User: A tryptophan sits in one helix of a site on a SnoaL-like domain-containing protein from Mycosphaerellales. That protein is the target: MSYTIENVEWMNVVSQDVKKLIQAFFSIADKPDPEAGQLWIDQVFSETGKLVVGEIVIEGAESIRNARKNAWNAIKARKHVVQRVYAGGSAGQDIMLHGIASSTIAANDETVDIPFAARFLLDQKTLQGFSPRALLYQVWADQSRLTEALKKSS

The starting 90-residue minibinder is: QSLKFPDDYTDAQKRQAIDLLLQAGPAFIKALKDGSSVAEVYDADGKEYTATAKRNEDDEDYIDFDFEDEDGDELELTASISLVIHAMNV

Folding the sequences together gives this model.
């Protein structure tokens, strides 16, 4: 079991390839790699994938590729720890999960832990192979503690 | 409502404004400290925009973005500060 999903409670049966997809998404999100957006395109999203954060919708390969460009301007370290995963739909394609996202502020080394919930909607056409792909990643979290910490640190 | 656009924006205009917002991280961070900031950002085609980020005068939890190209054409949006942080911190 790898880094992000080592101690997950799997509330439904999830294939190893789907577990690898979930792991890849968060491992890429947490790595300060200038190619992170391209890695999401190559390993996680379908050609028509969408990333949704609250009311912000990021769709299409070009927009998703660029979504991580400013992820590290104020944050020097991140860690997502997934706690529970629920898989629904007739093929297990509609996934809800929750966990804790930790962010370490570059200016003062303060770490803020934020509970989050997320949805993966998988492309059913890709579930029969070894490389499942996401049509959607959507996340919900109350960022107010991180927002206040960032305001104080600047 | 954490993300607001002018009433007459098309879906394409909204998408472009969001794409520019995602490039404006440095201006956003500076505006949190200083109340406002101006920076250069670039779209996917390399087209330059001047990004202005300004703390909203009517609601301190919001920030206004304006993106103006070389020809004076503008795109704008208003977003909650927490939403912008979340989008950058996915």
């Amino acid at each position: 079991m790898s880094y992000t999903i080592e101690n997950v409670e799997w509330m439904n049966v999830v294939s190893q390839d789907v577990k690898k997809l979930i792991q890849a998404f968060f491992s890429i999100a947490d790595k300060p790699d200038p190619e992170a957006g391209q890695l999401w395109i190559d390993q996680v999203f379908s050609e028509t994938g969408k990333l949704v954060v609250g009311e912000i919708v990021i769709e299409g390969a070009e927009s998703i590729r660029n979504a991580r460009k400013n992820a590290w301007n104020a944050i020097k370290a991140r860690k997502h720890v997934v706690q529970r995963v629920y898989a629904g739909g007739s093929a297990g394609q509609d996934i809800m999960l929750h966990g804790i996202a930790s962010s370490t502020i570059a200016a003062n080394d303060e770490t803020v832990d934020i509970p989050f919930a997320a949805r993966f909607l998988l492309d059913q056409k890709t579930l029969q192979g070894f490389s499942p792909r996401a049509l959607l990643y959507q996340v919900w979290a109350d960022q107010s503690r991180l927002t206040e910490a960032l305001k104080k640190s600047s | 409502q954490s993300l607001k656009f002018p009433d007459d924006y098309t879906d394409a205009q909204k998408r472009q404004a969001i794409d520019l917002l995602l490039q404006a991280g440095p201006a956003f961070i500076k505006a949190l400290k200083d109340g406002s900031s101006v920076a250069e950002v670039y779209d996917a085609d390399g087209k330059e925009y001047t990004a202005t980020a300004k703390r909203n005068e009517d609601d301190e939890d919001y920030i206004d973005f304006d993106f103006e190209d070389e020809d004076g054409d503008e795109l704008e949006l208003t977003a909650s500060i927490s939403l912008v942080i979340h989008a950058m911190n996915v």

Reply: All structures and binding effects here come from computation, with no experimental test. Replacements are always in the binder, and each mutant is compared with the parent, the best design so far.

User: Binder loop residue Leu3 rests on target Glu55 and Ile56, while loop residue Asp61 grazes target Lys151. Would leucine 3 to phenylalanine with aspartate 61 to serine mature affinity?

Reply: No, predicted affinity erodes. Phe3 keeps the packing but loses a backbone hydrogen bond to Glu55, and Ser61 makes no lasting contact. Either could be responsible.

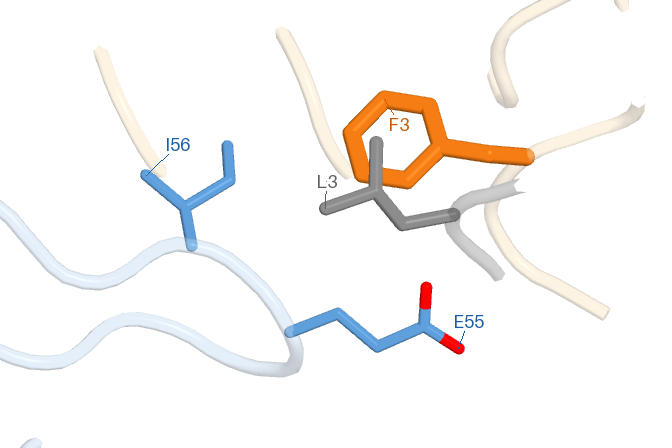
Leucine 3 to phenylalanine beside Glu55 and Ile56, with the old side chain gray, the new orange and target residues blue. Throughout, dashed lines are the polar contacts of just the one model drawn; some don't hold up in repeat predictions, and the text doesn't count them.

User: In the binder's second helix, His86 lies against target Val53 and Val139 through Ala141, and hydrogen-bonds to Gln143. Is the effect of histidine 86 to phenylalanine positive, negative or null?

Reply: Roughly null, as modeled. The new ring keeps the packing without the hydrogen bond, suggesting that bond is dispensable.

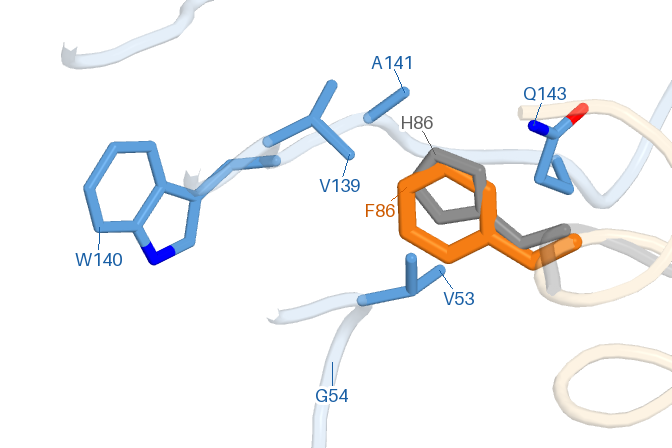
Histidine 86 to phenylalanine near target Val53, Trp140 and Gln143.

User: In the first helix, Arg15 forms a salt bridge with target Glu59, and Gln23 hydrogen-bonds to target Lys69. Tell me what arginine 15 to glutamate with glutamine 23 to leucine does to affinity.

Reply: It leaves predicted affinity about unchanged. Glu15 disengages, while Leu23 meets target Asn66 and bonds through its backbone to Asn70. The old polar links may matter little.

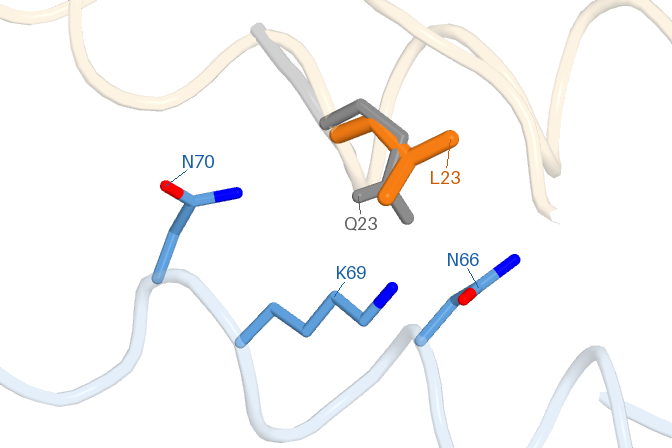
Glutamine 23 to leucine near target Asn66, Lys69 and Asn70.

User: Like Leu3, the second helix's Leu83 touches target Ile56. Where does leucine 3 to glutamate with leucine 83 to tyrosine stand against the parent?

Reply: Far behind in predicted binding. Tyr83 lies on target Glu55 and Ile56, but Glu3 trades its packing for a position near Glu55, where like charges probably repel.

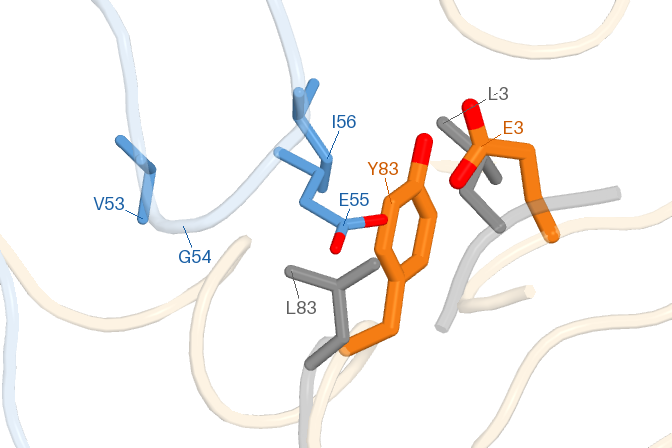
Leucine 83 to tyrosine and leucine 3 to glutamate near target Glu55 and Ile56.

User: Gly25, in the first helix, just brushes target Asn70 and Asn73. Could glycine 25 to histidine give a tighter hold?

Reply: Yes, a tighter hold is predicted, making this the parent. His25 only skims target Asn70 and Ala71, so the benefit may be indirect: binder Gln23 and Lys33 gain hydrogen bonds to target Asn70 and Ser153.

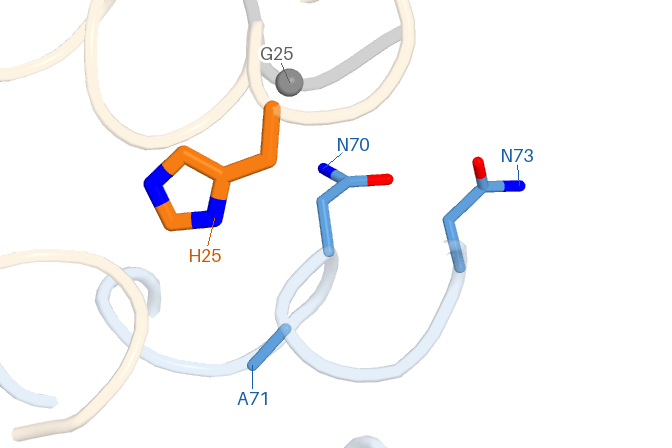
Glycine 25 to histidine near target Asn70, Ala71 and Asn73.

User: In that helix, Leu21 grazes target Ile56 and Pro26 rests on target Asn73. Would you estimate that leucine 21 to tryptophan with proline 26 to valine strengthens, weakens or preserves binding?

Reply: It weakens binding greatly, by this estimate. No reliable bound arrangement emerges, so contacts cannot explain the loss.

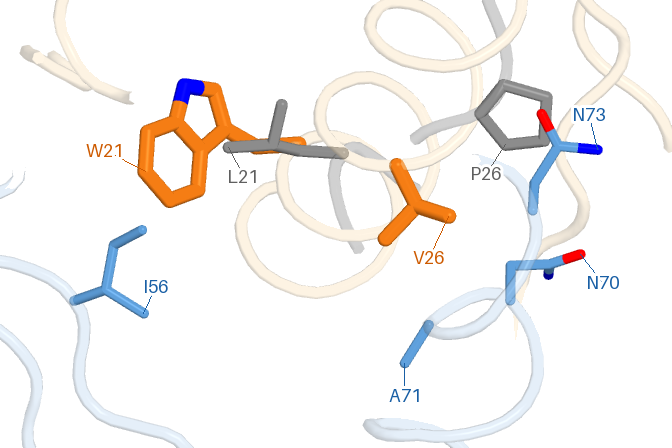
Proline 26 to valine and leucine 21 to tryptophan, overlaid on the parent's pose near target Ile56 and Asn73.

User: Second-helix Ile81 now hardly reaches target Thr147, and terminal Val90 contacts target Leu51 and Val53. Would isoleucine 81 to serine with valine 90 to proline mature affinity?

Reply: Yes, predicted affinity improves, and both carry forward. Ser81 stays marginal, while Pro90 settles against target Trp40 and Arg68, its backbone hydrogen-bonding to Tyr137. The rigid ring plausibly anchors the tail, though neither replacement is assessed alone.

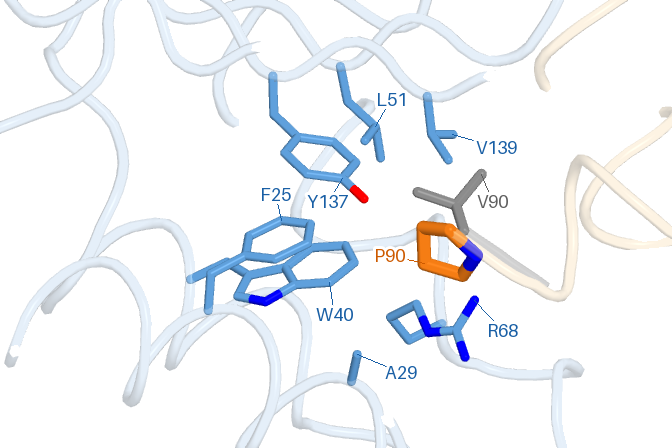
Valine 90 to proline near target Trp40, Arg68 and Tyr137.

User: Leu83 touches target Ile56, and nearby Ile85 nestles against target Gln143, Leu146, Thr147 and Leu150. Is leucine 83 to valine with isoleucine 85 to lysine positive, negative or null?

Reply: Strongly negative in the prediction, with no trustworthy complex. Placing a charge against the target's leucines may be costly.

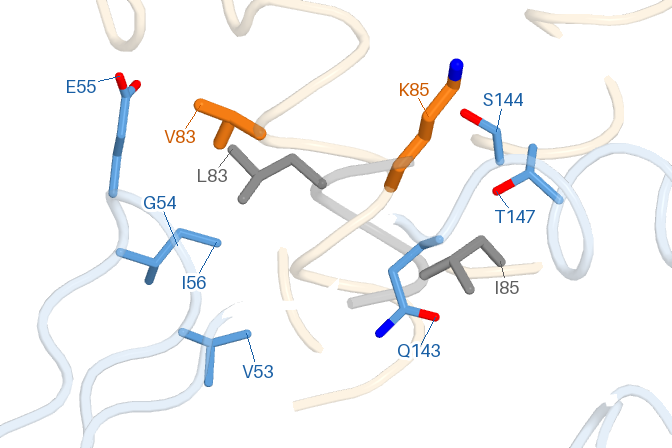
Isoleucine 85 to lysine and leucine 83 to valine near target Ile56, Gln143 and Thr147.

User: Pro26 still rests on target Asn73. Tell me what proline 26 to aspartate does to affinity.

Reply: It sharply lowers predicted affinity, leaving the binder's placement uncertain. Both mutants lacking this proline fare badly, so its ring may supply a needed shape.

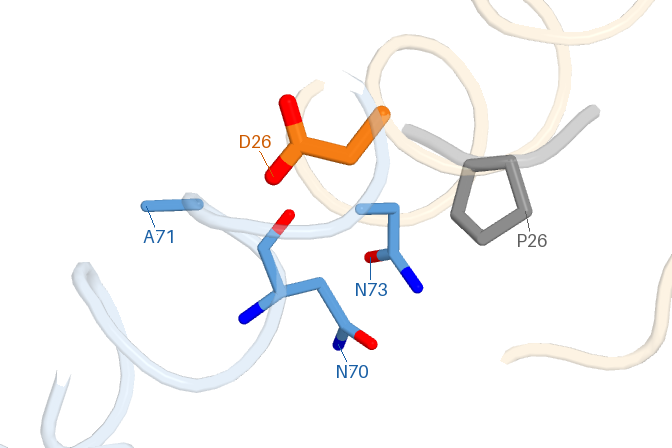
Proline 26 to aspartate, overlaid on the parent's pose near target Asn70 and Asn73.

User: Second-helix Ser82 hydrogen-bonds to target Thr147, and His86 still covers target Val53 and Trp140. Where does serine 82 to aspartate with histidine 86 to glycine stand?

Reply: Ahead in predicted binding, so it becomes the parent. Asp82 keeps the bond and adds contact with target Gln143 and Ser144, despite the like charge of Asp142. Gly86 gives up most packing, while binder Ile29 reaches target Leu150. Removing the ring may let the binder reseat, but the credit cannot be divided.

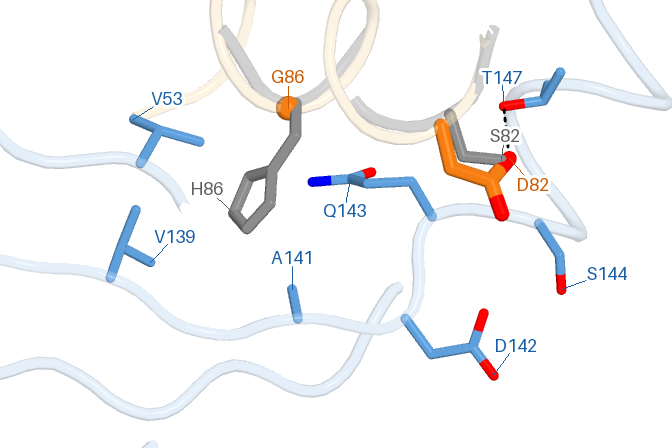
Histidine 86 to glycine and serine 82 to aspartate near target Val53, Gln143 and Thr147.

User: Gly86 skims target Val53 and Gln143, and Leu83 remains on Ile56. Could leucine 83 to arginine with glycine 86 to aspartate tighten the hold?

Reply: No, a much looser hold is expected. Arg83 leaves Ile56 for target Glu55, and Asp86 touches Val53 and hydrogen-bonds to Gln143. Charges probably suit this greasy patch poorly.

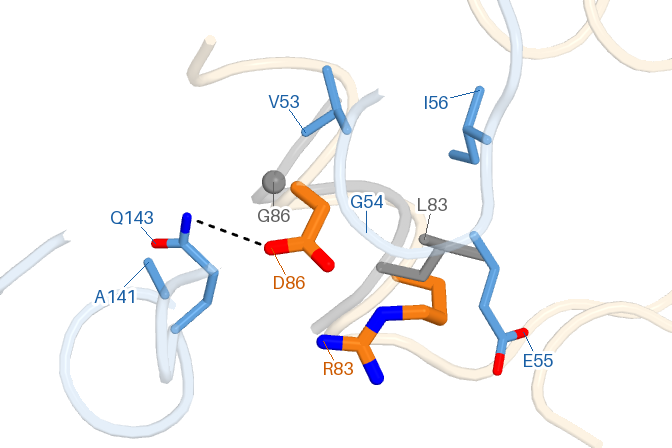
Leucine 83 to arginine and glycine 86 to aspartate near target Val53, Glu55 and Ile56.

User: First-helix Leu32 leans on target Thr147, Leu150 and Lys151, while Ser81 grazes Thr147. Does leucine 32 to threonine with serine 81 to histidine strengthen, weaken or preserve binding?

Reply: It weakens binding greatly, by this estimate. His81 gains a hydrogen bond to Lys151, but Thr32 and binder Ile29 both lose Leu150. The lost nonpolar contact likely outweighs the bond.

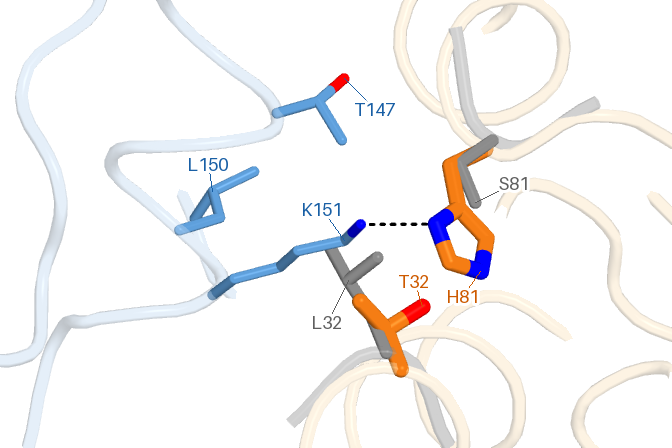
Leucine 32 to threonine and serine 81 to histidine near target Thr147, Leu150 and Lys151.

User: First-helix Asp19 hydrogen-bonds to target Ser63, and Asp82 to target Thr147. Would aspartate 19 to leucine with aspartate 82 to histidine mature affinity?

Reply: No, modeled affinity erodes. Leu19 cannot keep its bond, while His82 retains Thr147 but loses target Gln143. Either loss could matter.

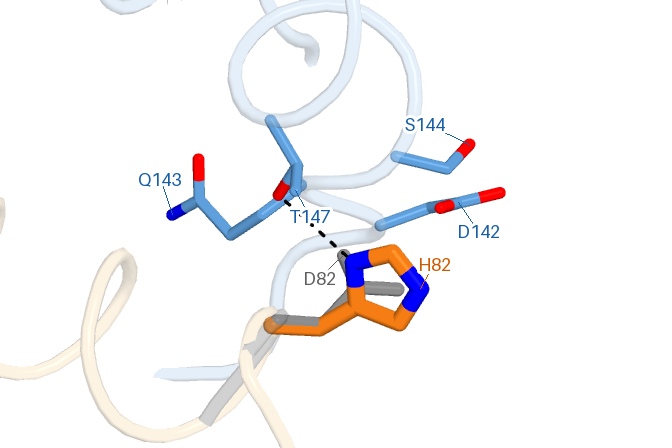
Aspartate 82 to histidine near target Gln143, Ser144 and Thr147.

User: Leu32 contacts target Thr147, Leu150 and Lys151, and loop residue Glu60 brushes that lysine. Is leucine 32 to glutamate with glutamate 60 to proline positive, negative or null?

Reply: Strongly negative, as computed. Pro60 makes no stable contact, and Glu32 keeps only Lys151. As with threonine, a polar residue here seems to cost the grip on Leu150.

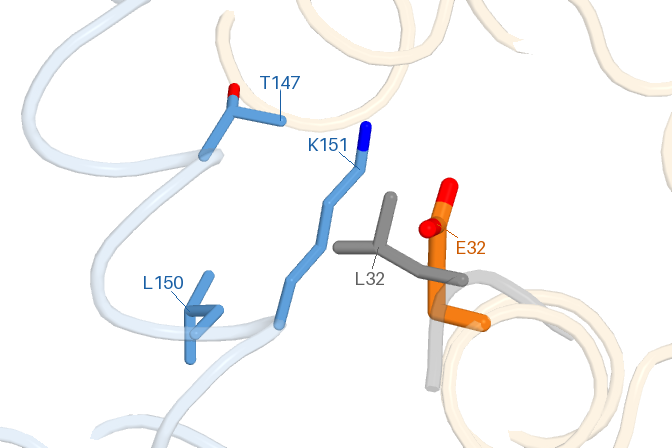
Leucine 32 to glutamate near target Thr147, Leu150 and Lys151.

User: Arg15 now scarcely reaches target Glu59. Tell me what arginine 15 to asparagine does to affinity.

Reply: Predicted affinity hardly moves, and the parent stays. Asn15 disengages, as glutamate did, suggesting this position contributes little.

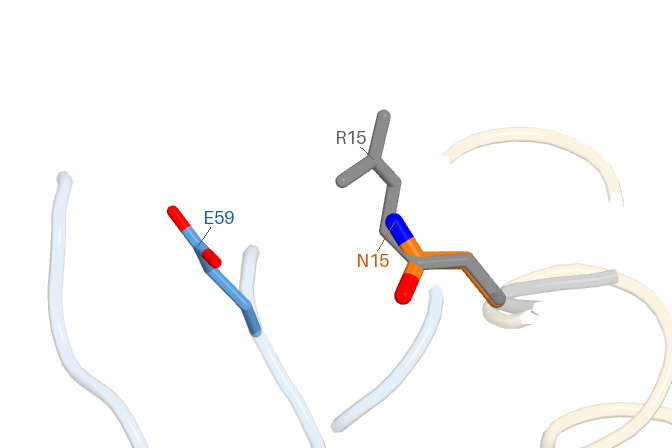
Arginine 15 to asparagine near target Glu59.

User: With Leu83 on target Ile56 and Gly86 skimming target Val53 and Gln143, where does leucine 83 to glutamine with glycine 86 to glutamate stand?

Reply: Behind the parent in predicted binding. Gln83 hydrogen-bonds to the target backbone at Val53 and Glu55, and Glu86 at Gly54. Those bonds may not repay stripping water from polar groups.

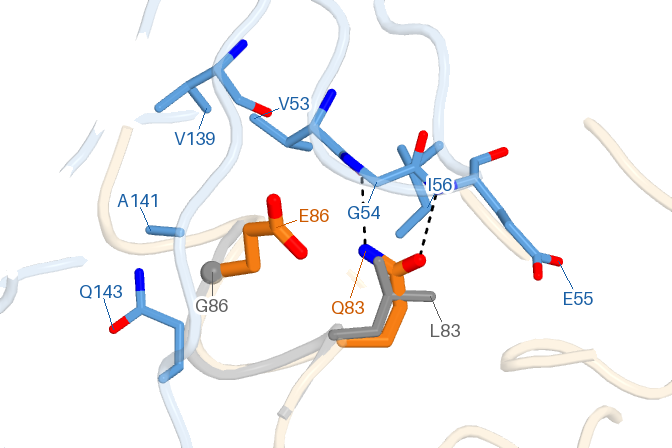
Leucine 83 to glutamine and glycine 86 to glutamate near target Val53 through Ile56.

User: Could leucine 83 to valine alone, at that Ile56 contact, tighten the hold?

Reply: No, the modeled hold loosens. Val83 touches both target Val53 and Ile56, so contacts do not explain it. Valine's branching may suit the helix less well.

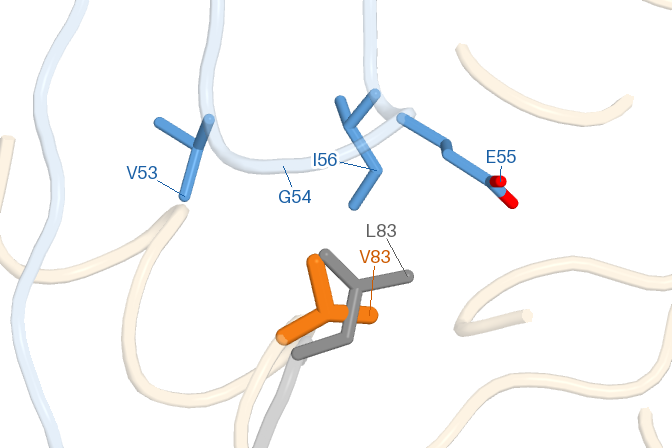
Leucine 83 to valine near target Val53 and Ile56.

User: First-helix Lys33 lies along target Lys151 and hydrogen-bonds to Ser153, while Gly86 grazes target Val53 and Gln143. Does lysine 33 to threonine with glycine 86 to asparagine strengthen, weaken or preserve binding?

Reply: It weakens binding greatly, by this estimate. Asn86 hydrogen-bonds to Gln143 and the target's Ala141 backbone, while Thr33 touches Lys151 and Ser154 but loses Ser153. That loss, or refilling position 86, could be responsible.

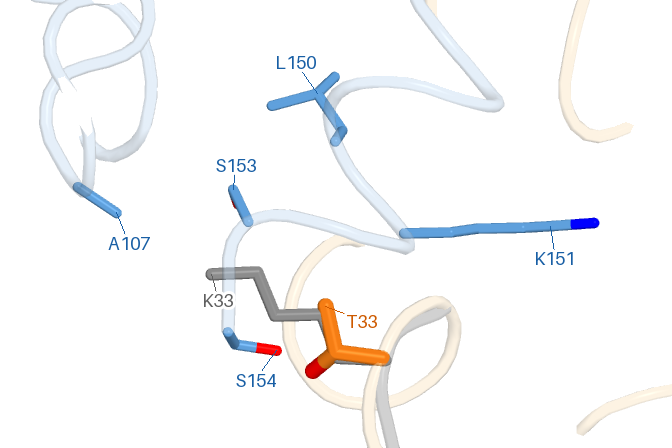
Lysine 33 to threonine near target Lys151, Ser153 and Ser154.

User: Which design is best overall, and what does this target want?

Reply: The best carries His25, Ser81, Asp82, Gly86 and Pro90, and is predicted to bind far better than the start, with a confidently modeled interface: QSLKFPDDYTDAQKRQAIDLLLQAHPAFIKALKDGSSVAEVYDADGKEYTATAKRNEDDEDYIDFDFEDEDGDELELTASSDLVIGAMNP

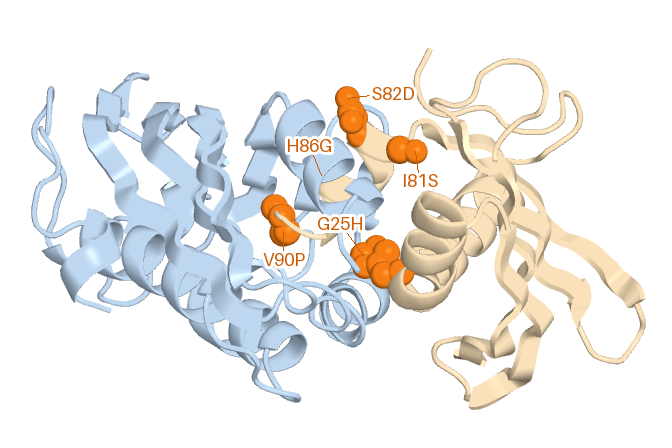
The final complex, with the target pale blue, the binder pale orange and changed side chains as orange spheres.

The predictions favor nonpolar binder residues at the main contacts: Leu3 and Leu83 on target Ile56, and Ile29, Leu32 and Ile85 around target Leu150. They also favor binder His25, Pro26 against target Asn73, and Pro90 against target Trp40. Binder Asp19, Lys33 and Asp82 supply hydrogen bonds to target Ser63, Ser153 and Thr147, with Asp82 best supported alongside a small Gly86. Position 15 appears tolerant.

Although much of the evidence comes from paired replacements, the predictions argue against replacing Pro26 or Leu83, putting an acid beside target Glu55, or trading nonpolar packing for charges and extra hydrogen bonds.